# Substitutions in a minibinder against a cyclic nucleotide-binding protein

The target is a cyclic nucleotide-binding domain-containing protein from Bacilli.

Target sequence: MRKIDIDNFHFKNFNVEELEKYMTTKQIPAKTTLLYEGDVADKIFLVEKGLLRLWNNDDGKDITFQFFFEGHFVSSFESLYTGEPSNFSIESLEDSNVKILDKRTFDKFINQYEEVREMFTQLMCHRFIDYTHFFLSRIKENPQDRYEELIAKQPEILKRVPQYYIATYLGITPVSLSRIRNKLNKVD

Starting binder sequence: MSDERERERERLLADLKTLRAFLALAIKFIREPGGKMSERERELYEHLAERFEEVEEAVERRFR

Predicted structure:
């Protein structure tokens, strides 16, 4: 982060049109599951339009781990890499257009194009850092601190993501989220 | 110890296992070009390792 600009990572160093020749485009209605928890991941999705989430059900609790917007590559990467069943589902939260790349083609591009390898190296590092932050904040911070950080660092989530899913991301109920929002919107 | 605390522990250990697998994947992309790490690659590796250690310490502290 300090010497590497992970936050601005996109397709800057190679011709995306070459990669797109090997992808299929799909229109996905809102609330469509692209990967079920328990299945082995074998695809990578590129969000052209819309909004996806990575989530699971933990003893009846809906927990959202990440949101993905236009330009993001999405998969259950630990499942894709290990071949083990995914601990996560991937779901659209609005009508979305995605490009789909299968694992075999992905592995080919990583091995053939240094620019693609570098792009996905930075992507993996960015996703790992996001996971560690998510994990640490749930251990160390209270819900209001997490919400305030979300306002400061990821305002796009607040603009585009329905409140229910924001609550599952913060690890609180929708009622608790409403209370925090009302408290912070009060005039002193 | 309650069932709620044991469930939390199991969840955090599962999350830690997931993070460890993800770290291994990130390291694979750093190291698999072969040979000696560049200074940039080494700094990135050290940063990821520090973040993972921070998570390990946080989990350890929570369970004493």
């Amino acid at each position: 982060m300090r010497k590497i600009d992970i936050d601005n990572f996109h397709f800057k160093n190679f011709n995306v049109e070459e990669l797109e020749k090997y992808m299929t485009t799909k229109q996905i209605p809102a609330k469509t599951t692209l990967l079920y928890e328990g299945d082995v991941a074998d695809k990578i999705f590129l969000v052209e339009k819309g909004l996806l989430r990575l989530w699971n059900n933990d003893d009846g609790k809906d927990i959202t781990f990440q949101f993905f917007f236009e330009g993001h590559f999405v998969s259950s990467f630990e499942s894709l890499y290990t071949g083990e069943p995914s601990n996560f589902s991937i779901e659209s939260l609005e009508d979305s257009n995605v490009k789909i790349l299968d694992k075999r083609t992905f592995d080919k591009f990583i091995n053939q194009y240094e620019e693609v390898r570098e792009m996905f190296t930075q992507l993996m590092c960015h996703r790992f850092i996001d996971y560690t932050h998510f994990f640490l904040s749930r251990i160390k911070e209270n819900p209001q601190d997490r919400y305030e950080e979300l306002i400061a660092k990821q305002p796009e989530i607040l603009k585009r993501v329905p409140q229910y899913y924001i609550a599952t991301y913060l690890g609180i109920t929708p009622v608790s989220l409403s209370r925090i929002r009302n408290k912070l919107n009060k005039v002193d | 110890m309650s069932d709620e605390r044991e469930r939390e522990r199991e969840r955090l250990l599962a999350d830690l296992k997931t993070l460890r697998a993800f770290l291994a994947l990130a390291i694979k992309f750093i190291r698999e070009p072969g040979g000696k790490m560049s200074e940039r690659e080494r700094e990135l590796y050290e940063h990821l390792a520090e973040r993972f250690e921070e998570v390990e310490e946080a989990v350890e502290r929570r369970f004493r």

Every structure and binding outcome here is a computer prediction, with nothing measured experimentally.

## Arg40→Lys and Glu43→Lys

This pair is predicted to be harmless, with no real gain over the starting design. Both positions lie on the binder's second helix, at the interface edge. Arg40 grazes the target's Ile4, Glu118 and Gln122, and Lys40 only Gln122. Glu43 has no lasting partner, while Lys43 brushes the target's Ile4. Such light contacts probably contribute little, and the starting design remains the running best.

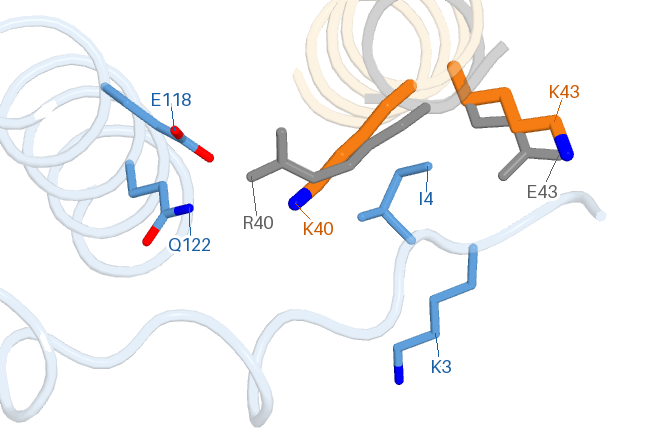
Arg40→Lys and Glu43→Lys near the target's Ile4, Glu118 and Gln122, with old side chains gray, new ones orange and target residues blue. Here and below, any dashes link polar atoms that lie close in one sampled model; the text goes by what most predictions agree on, which may be fewer bonds.

## Pro33→Tyr and Arg51→Gln

The variant is predicted to bind worse and is dropped. The binder's Pro33, in the connecting loop, just reaches the target's Arg117, and Arg51, on the second helix, lies against the target's Thr132. Losing proline may loosen the loop, and glutamine has less reach than arginine, but the variant has no reliable modelled placement to support either explanation.

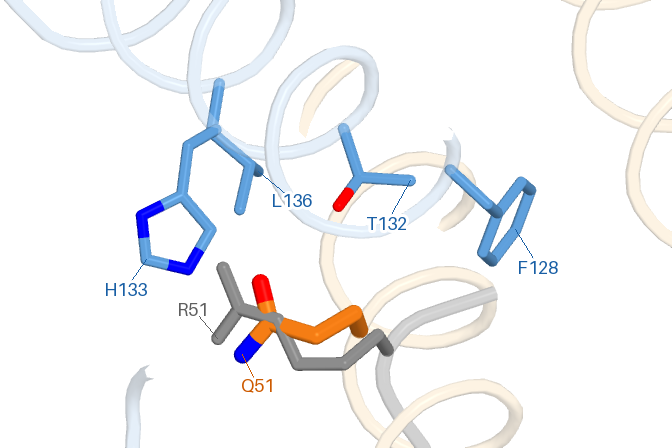
Arg51→Gln beside the target's Phe128, Thr132, His133 and Leu136.

## Asp15→Glu and Ala58→Ile

These substitutions come out far behind in the prediction and are discarded. In the running best, Asp15 on the first helix rests on the target's Phe135, and Ala58 on the second meets the target's Ile139. Both replacements are larger, so crowding is possible, though the complex is too uncertain to show it.

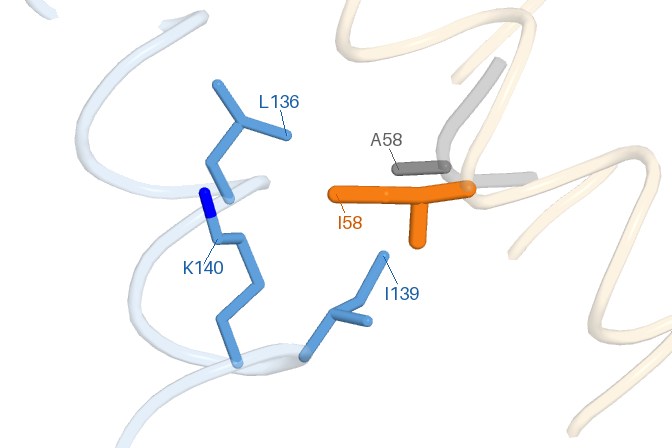
Ala58→Ile beside the target's Leu136, Ile139 and Lys140.

## Leu25→Arg and Arg40→Phe

Together these are expected to reduce affinity sharply, so neither is kept. The binder's Leu25, on the first helix, sits among the target's Phe77, Tyr81 and Met124, whereas Arg40 is peripheral. A charge in that largely nonpolar patch is the likelier problem, but the substitutions are not separated and no dependable binding mode emerges.

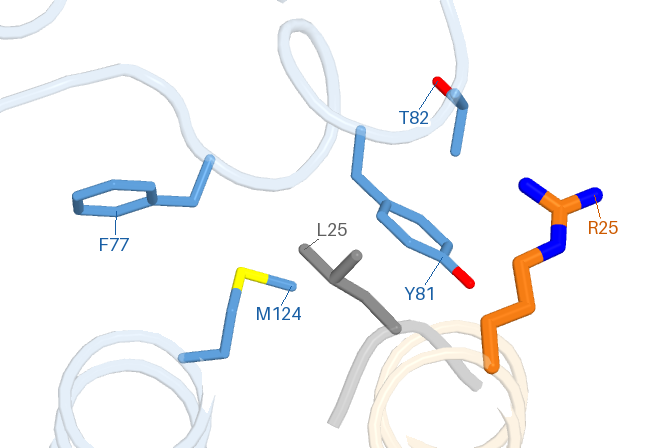
Leu25→Arg among the target's Phe77, Tyr81, Thr82 and Met124.

## Leu12→Tyr and Leu25→Thr

The prediction comes out about level, leaving the running best unchanged. On the first helix, Leu12 contacts the target's Phe135 and Ile139. Tyr12 keeps Ile139 and adds a hydrogen bond to the backbone of the target's Arg138. Thr25 retains the target's Tyr81 and Met124 but gives up Phe77, and the binder's Arg7 loses its salt bridge to the target's Asp59. Gains and losses may cancel, but position 25 apparently accepts a small, uncharged side chain.

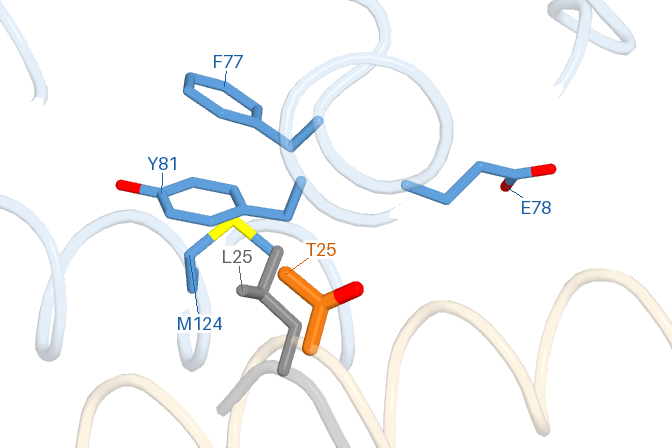
Leu25→Thr among the target's Phe77, Glu78, Tyr81 and Met124.

## Leu25→Asp

This single substitution is predicted to be very harmful and is rejected. Leucine's packing against the target's Phe77, Tyr81 and Met124 is replaced by no trustworthy arrangement at all. Threonine is similar in size and tolerated, so charge is the probable cause. A carboxylate is costly to strip of water, and the target's Glu78 lies nearby.

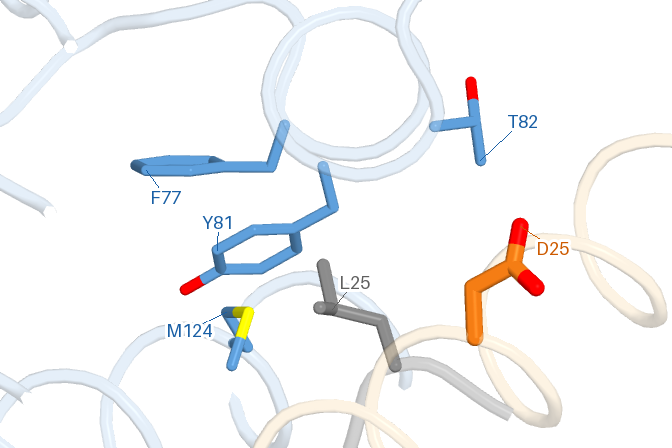
Leu25→Asp among the target's Phe77, Tyr81, Thr82 and Met124.

## Leu25→His and Phe29→Ala

The variant is a much poorer predicted binder and is set aside. Phe29, late in the binder's first helix, covers the target's Ile110, Thr121 and Met124. Alanine would leave that surface largely bare, while histidine brings a polar ring to Leu25's nonpolar surroundings. Either could be responsible, and the variant cannot be placed with confidence.

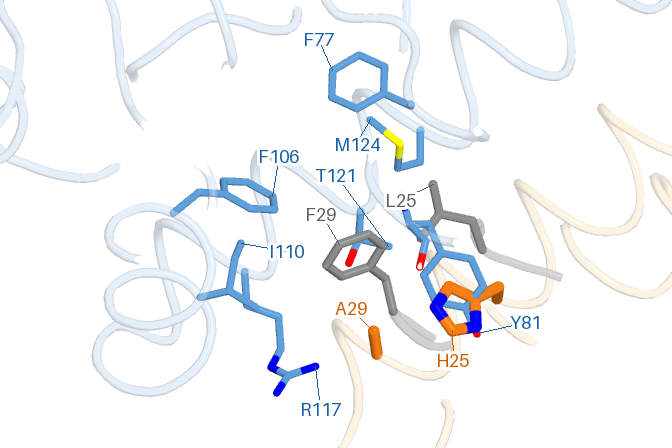
Phe29→Ala and Leu25→His, with the variant laid onto the earlier design's pose, near the target's Phe77, Tyr81, Ile110, Thr121 and Met124.

## Leu25→Pro and Arg51→His

This pair is predicted to bind far worse and goes no further. Proline lacks the backbone hydrogen a helix needs, so it probably distorts the stretch where Leu25 meets the target's Phe77, Tyr81 and Met124. His51 may also fail to reproduce arginine's contact with the target's Thr132. With no credible complex, both explanations remain inferences.

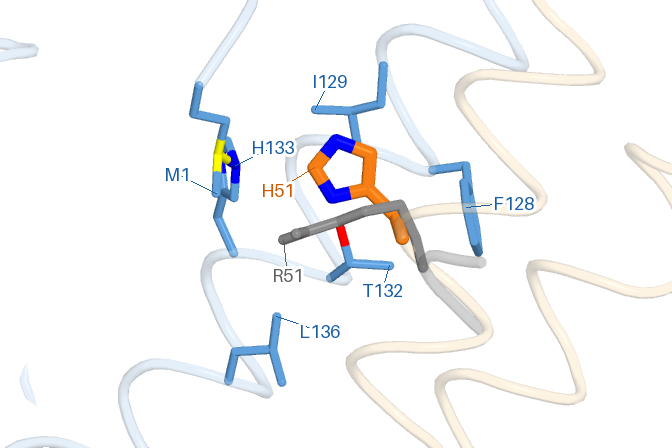
Arg51→His near the target's Phe128, Ile129, Thr132, His133 and Leu136.

## Glu32→Met and Leu48→Val

The variant comes out behind in the prediction and is not retained. The binder's Glu32, in the loop, has no consistent target contact, but Leu48, on the second helix, nestles against the target's Cys125, Phe128 and Ile129. Valine is shorter and less favorable in helices, which makes it the more natural suspect, although the variant's placement is unresolved.

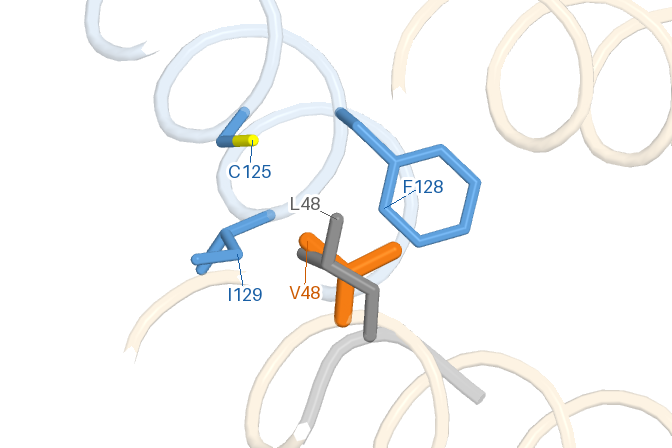
Leu48→Val facing the target's Cys125, Phe128 and Ile129.

## Ala26→Ile

This substitution is expected to enhance affinity greatly, and the variant becomes the running best. Ala26, on the binder's first helix, scarcely reaches the target's Met124 and Cys125. Isoleucine packs against both and extends to the target's Phe128. It appears to fill a nonpolar space that alanine leaves empty, more than repaying the lost contact between the binder's Leu25 and the target's Phe77. As the only substitution, it can take the credit.

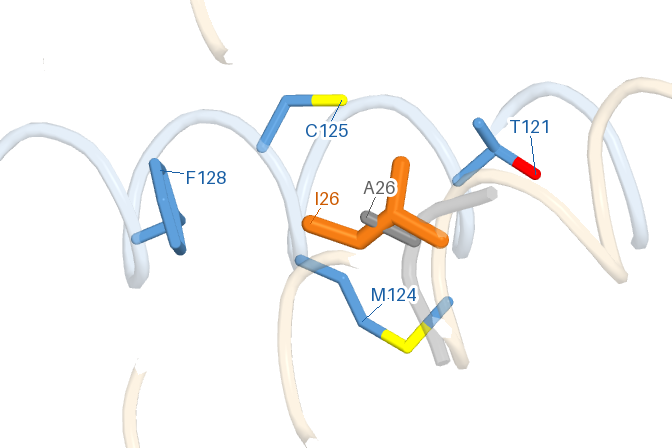
Ala26→Ile among the target's Thr121, Met124, Cys125 and Phe128.

## Leu12→Tyr and Val55→Asn

The pair is predicted to be helpful, and both join Ile26 in the running best. Tyr12 preserves leucine's contact with the target's Ile139 and again hydrogen bonds to the backbone of Arg138. On the second helix, Asn55 packs against the target's Thr132 and Leu136 as valine does, and adds hydrogen bonds to their backbone.

Polar groups plausibly pay their way here because they find partners. The gain comes despite the binder's Arg40 leaving the target's Phe9, and the binder's Glu54 losing both Leu136 and its salt bridge to Lys140 on the target. Neither substitution is tested alone.

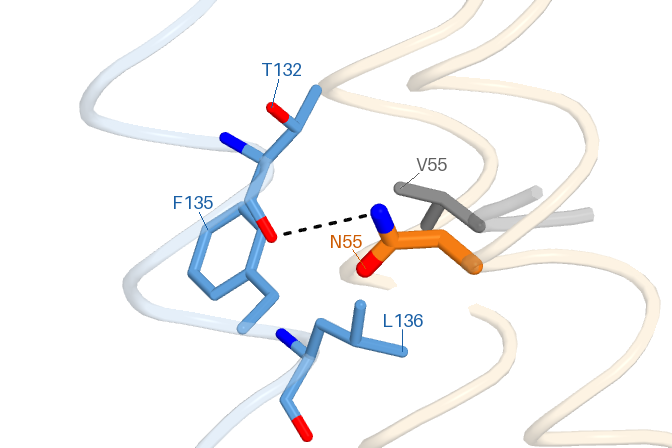
Val55→Asn beside the target's Thr132, Phe135 and Leu136.

## Ile26→Val and Phe29→Leu

These smaller side chains are predicted to be harmless but bring no advantage, so Ile26 and Phe29 stay. Val26 keeps the target's Met124 while losing Cys125 and Phe128. Leu29 retains the target's Ile110 and Thr121 and picks up Met124, but gives up Tyr81, Phe120 and Arg117, including the backbone hydrogen bond there. Tyr12 also loses its hydrogen bond.

New contacts from the binder's Phe22 to the target's Phe77, and from the binder's Lys28 to the target's Tyr81, may compensate. Both substituted positions seem to allow some variation in nonpolar bulk.

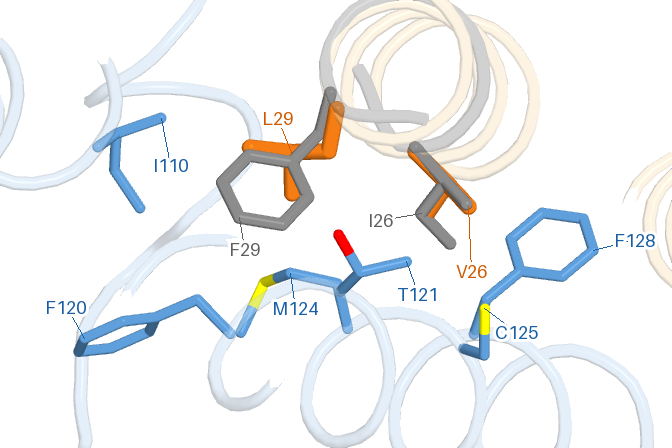
Phe29→Leu and Ile26→Val, with the old binder laid onto the new pose, near the target's Ile110, Thr121, Met124, Cys125 and Phe128.

## Glu32→Gly

Predicted binding is essentially unchanged, and the running best keeps Glu32. This loop position only skims the target's Arg117 with either residue, so the acidic side chain seems dispensable. The binder's Phe29 gains a contact with the target's Phe106, without evident benefit.

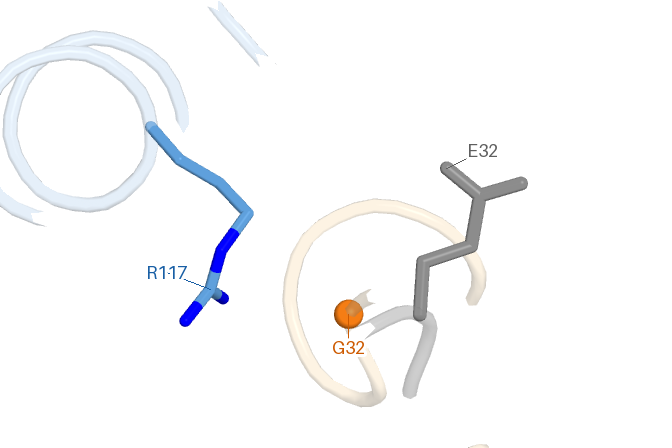
Glu32→Gly near the target's Arg117, with the old binder laid onto the new pose.

## Tyr12→Leu and Asp15→Met

The variant comes out even in the prediction and is not adopted. Leu12 holds on to the target's Ile139 but loses the hydrogen bond to Arg138, and Met15 lies on the target's Phe135 as aspartate does. The binder's Arg62 loses contact with the target's Ile139. Tyrosine's hydrogen bond thus looks optional, hinting that Asn55 matters more in their shared gain, though Met15 could be masking a loss.

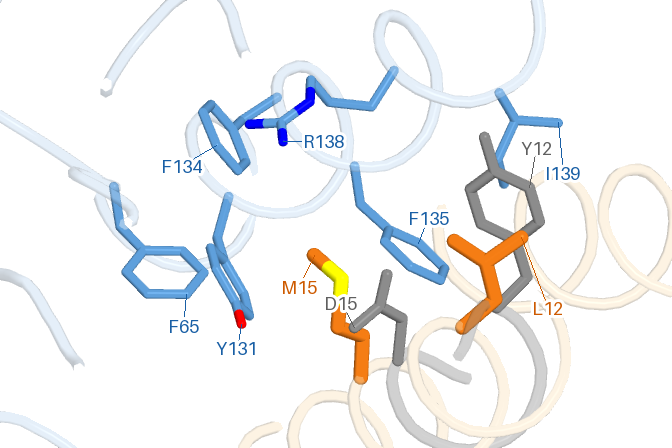
Tyr12→Leu and Asp15→Met near the target's Tyr131, Phe135, Arg138 and Ile139.

## Leu23→Gly and Pro33→Ile

These substitutions are predicted to be severely harmful and are abandoned. Leu23, on the binder's first helix, leans on the target's Phe128, while Pro33 just touches the target's Arg117. Glycine removes a nonpolar side chain and tends to weaken helices, and replacing proline may alter the loop. No convincing complex is modelled, so the blame cannot be divided.

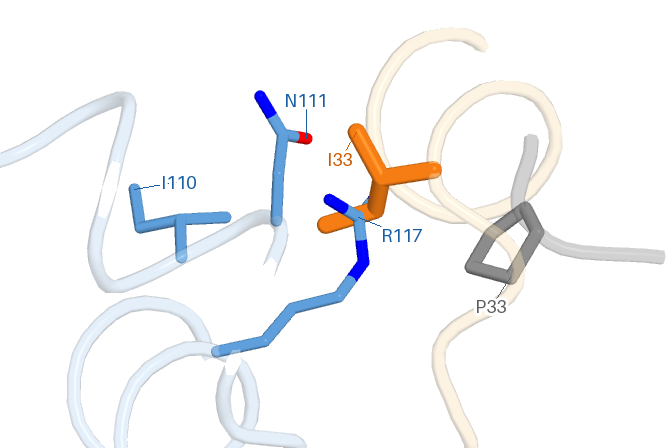
Pro33→Ile, with the variant laid onto the earlier design's pose, near the target's Ile110, Asn111 and Arg117.

## Leu25→Thr and Leu44→Ile

This variant is a better predicted binder and becomes the running best. Leu25 contacts the target's Glu78, Tyr81 and Met124, and Thr25 trades Met124 for Thr82, a somewhat more polar setting that may suit its hydroxyl. On the second helix, Leu44 packs against the target's Ile4 and Cys125, whereas Ile44 only grazes Cys125.

Elsewhere, the binder's Arg11 and Phe29 gain the target's Asp58 and Phe106, respectively, while the binder's Leu48 leaves Cys125. The local contacts do not clearly explain the gain. A small shift of the whole binder may contribute, and neither substitution can be credited alone.

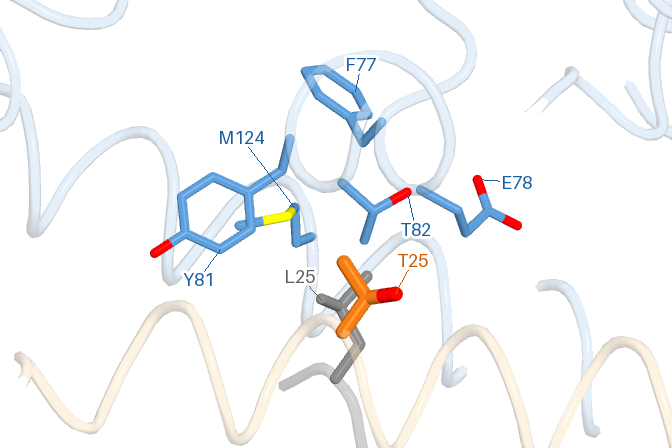
Leu25→Thr among the target's Phe77, Glu78, Tyr81, Thr82 and Met124.

## The resulting design

The overall best carries Leu12→Tyr, Leu25→Thr, Ala26→Ile, Leu44→Ile and Val55→Asn. It is predicted to bind far better than the starting design, with a confidently modelled interface.

Final binder sequence: MSDERERERERYLADLKTLRAFLATIIKFIREPGGKMSEREREIYEHLAERFEENEEAVERRFR

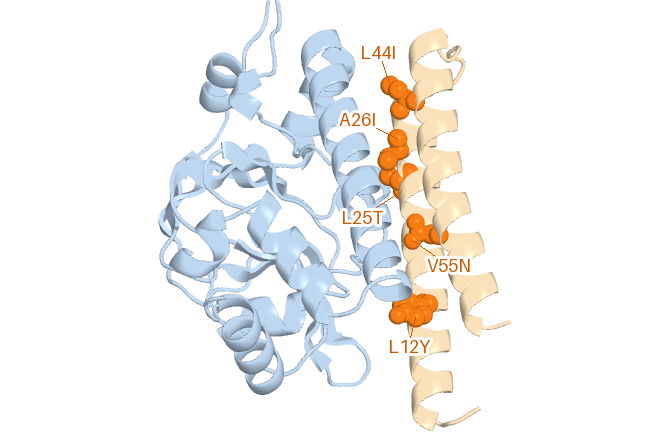
The whole final complex, with the target pale blue, the binder pale orange and side chains that differ from the start as orange spheres.

## What this target wants from a binder

The predictions favor nonpolar coverage of the target's helical surface around Met124, Cys125 and Phe128. The binder's Leu19, Phe22, Leu23, Ile26 and Leu48 converge on Phe128, and Phe29 extends the coverage toward the target's Ile110 and Thr121. The clearest lesson is to fill the space at binder position 26 with a branched hydrophobic side chain. Valine there, together with leucine at 29, is also tolerated.

Binder position 25 accepts leucine or threonine. Aspartate is strongly disfavored, as are the variants containing arginine, histidine or proline there. Toward the target's Thr132, Leu136 and Ile139, the predictions favor the combination of Asn55 and Tyr12, which pack while hydrogen bonding to the target backbone, although leucine also serves at 12.

Binder positions 32, 40 and 43 tolerate some peripheral changes. On evidence from paired substitutions only, it is prudent to avoid alanine at 29, glycine at 23 and valine at 48, to keep Pro33 and Arg51, and not to combine Glu15 with Ile58.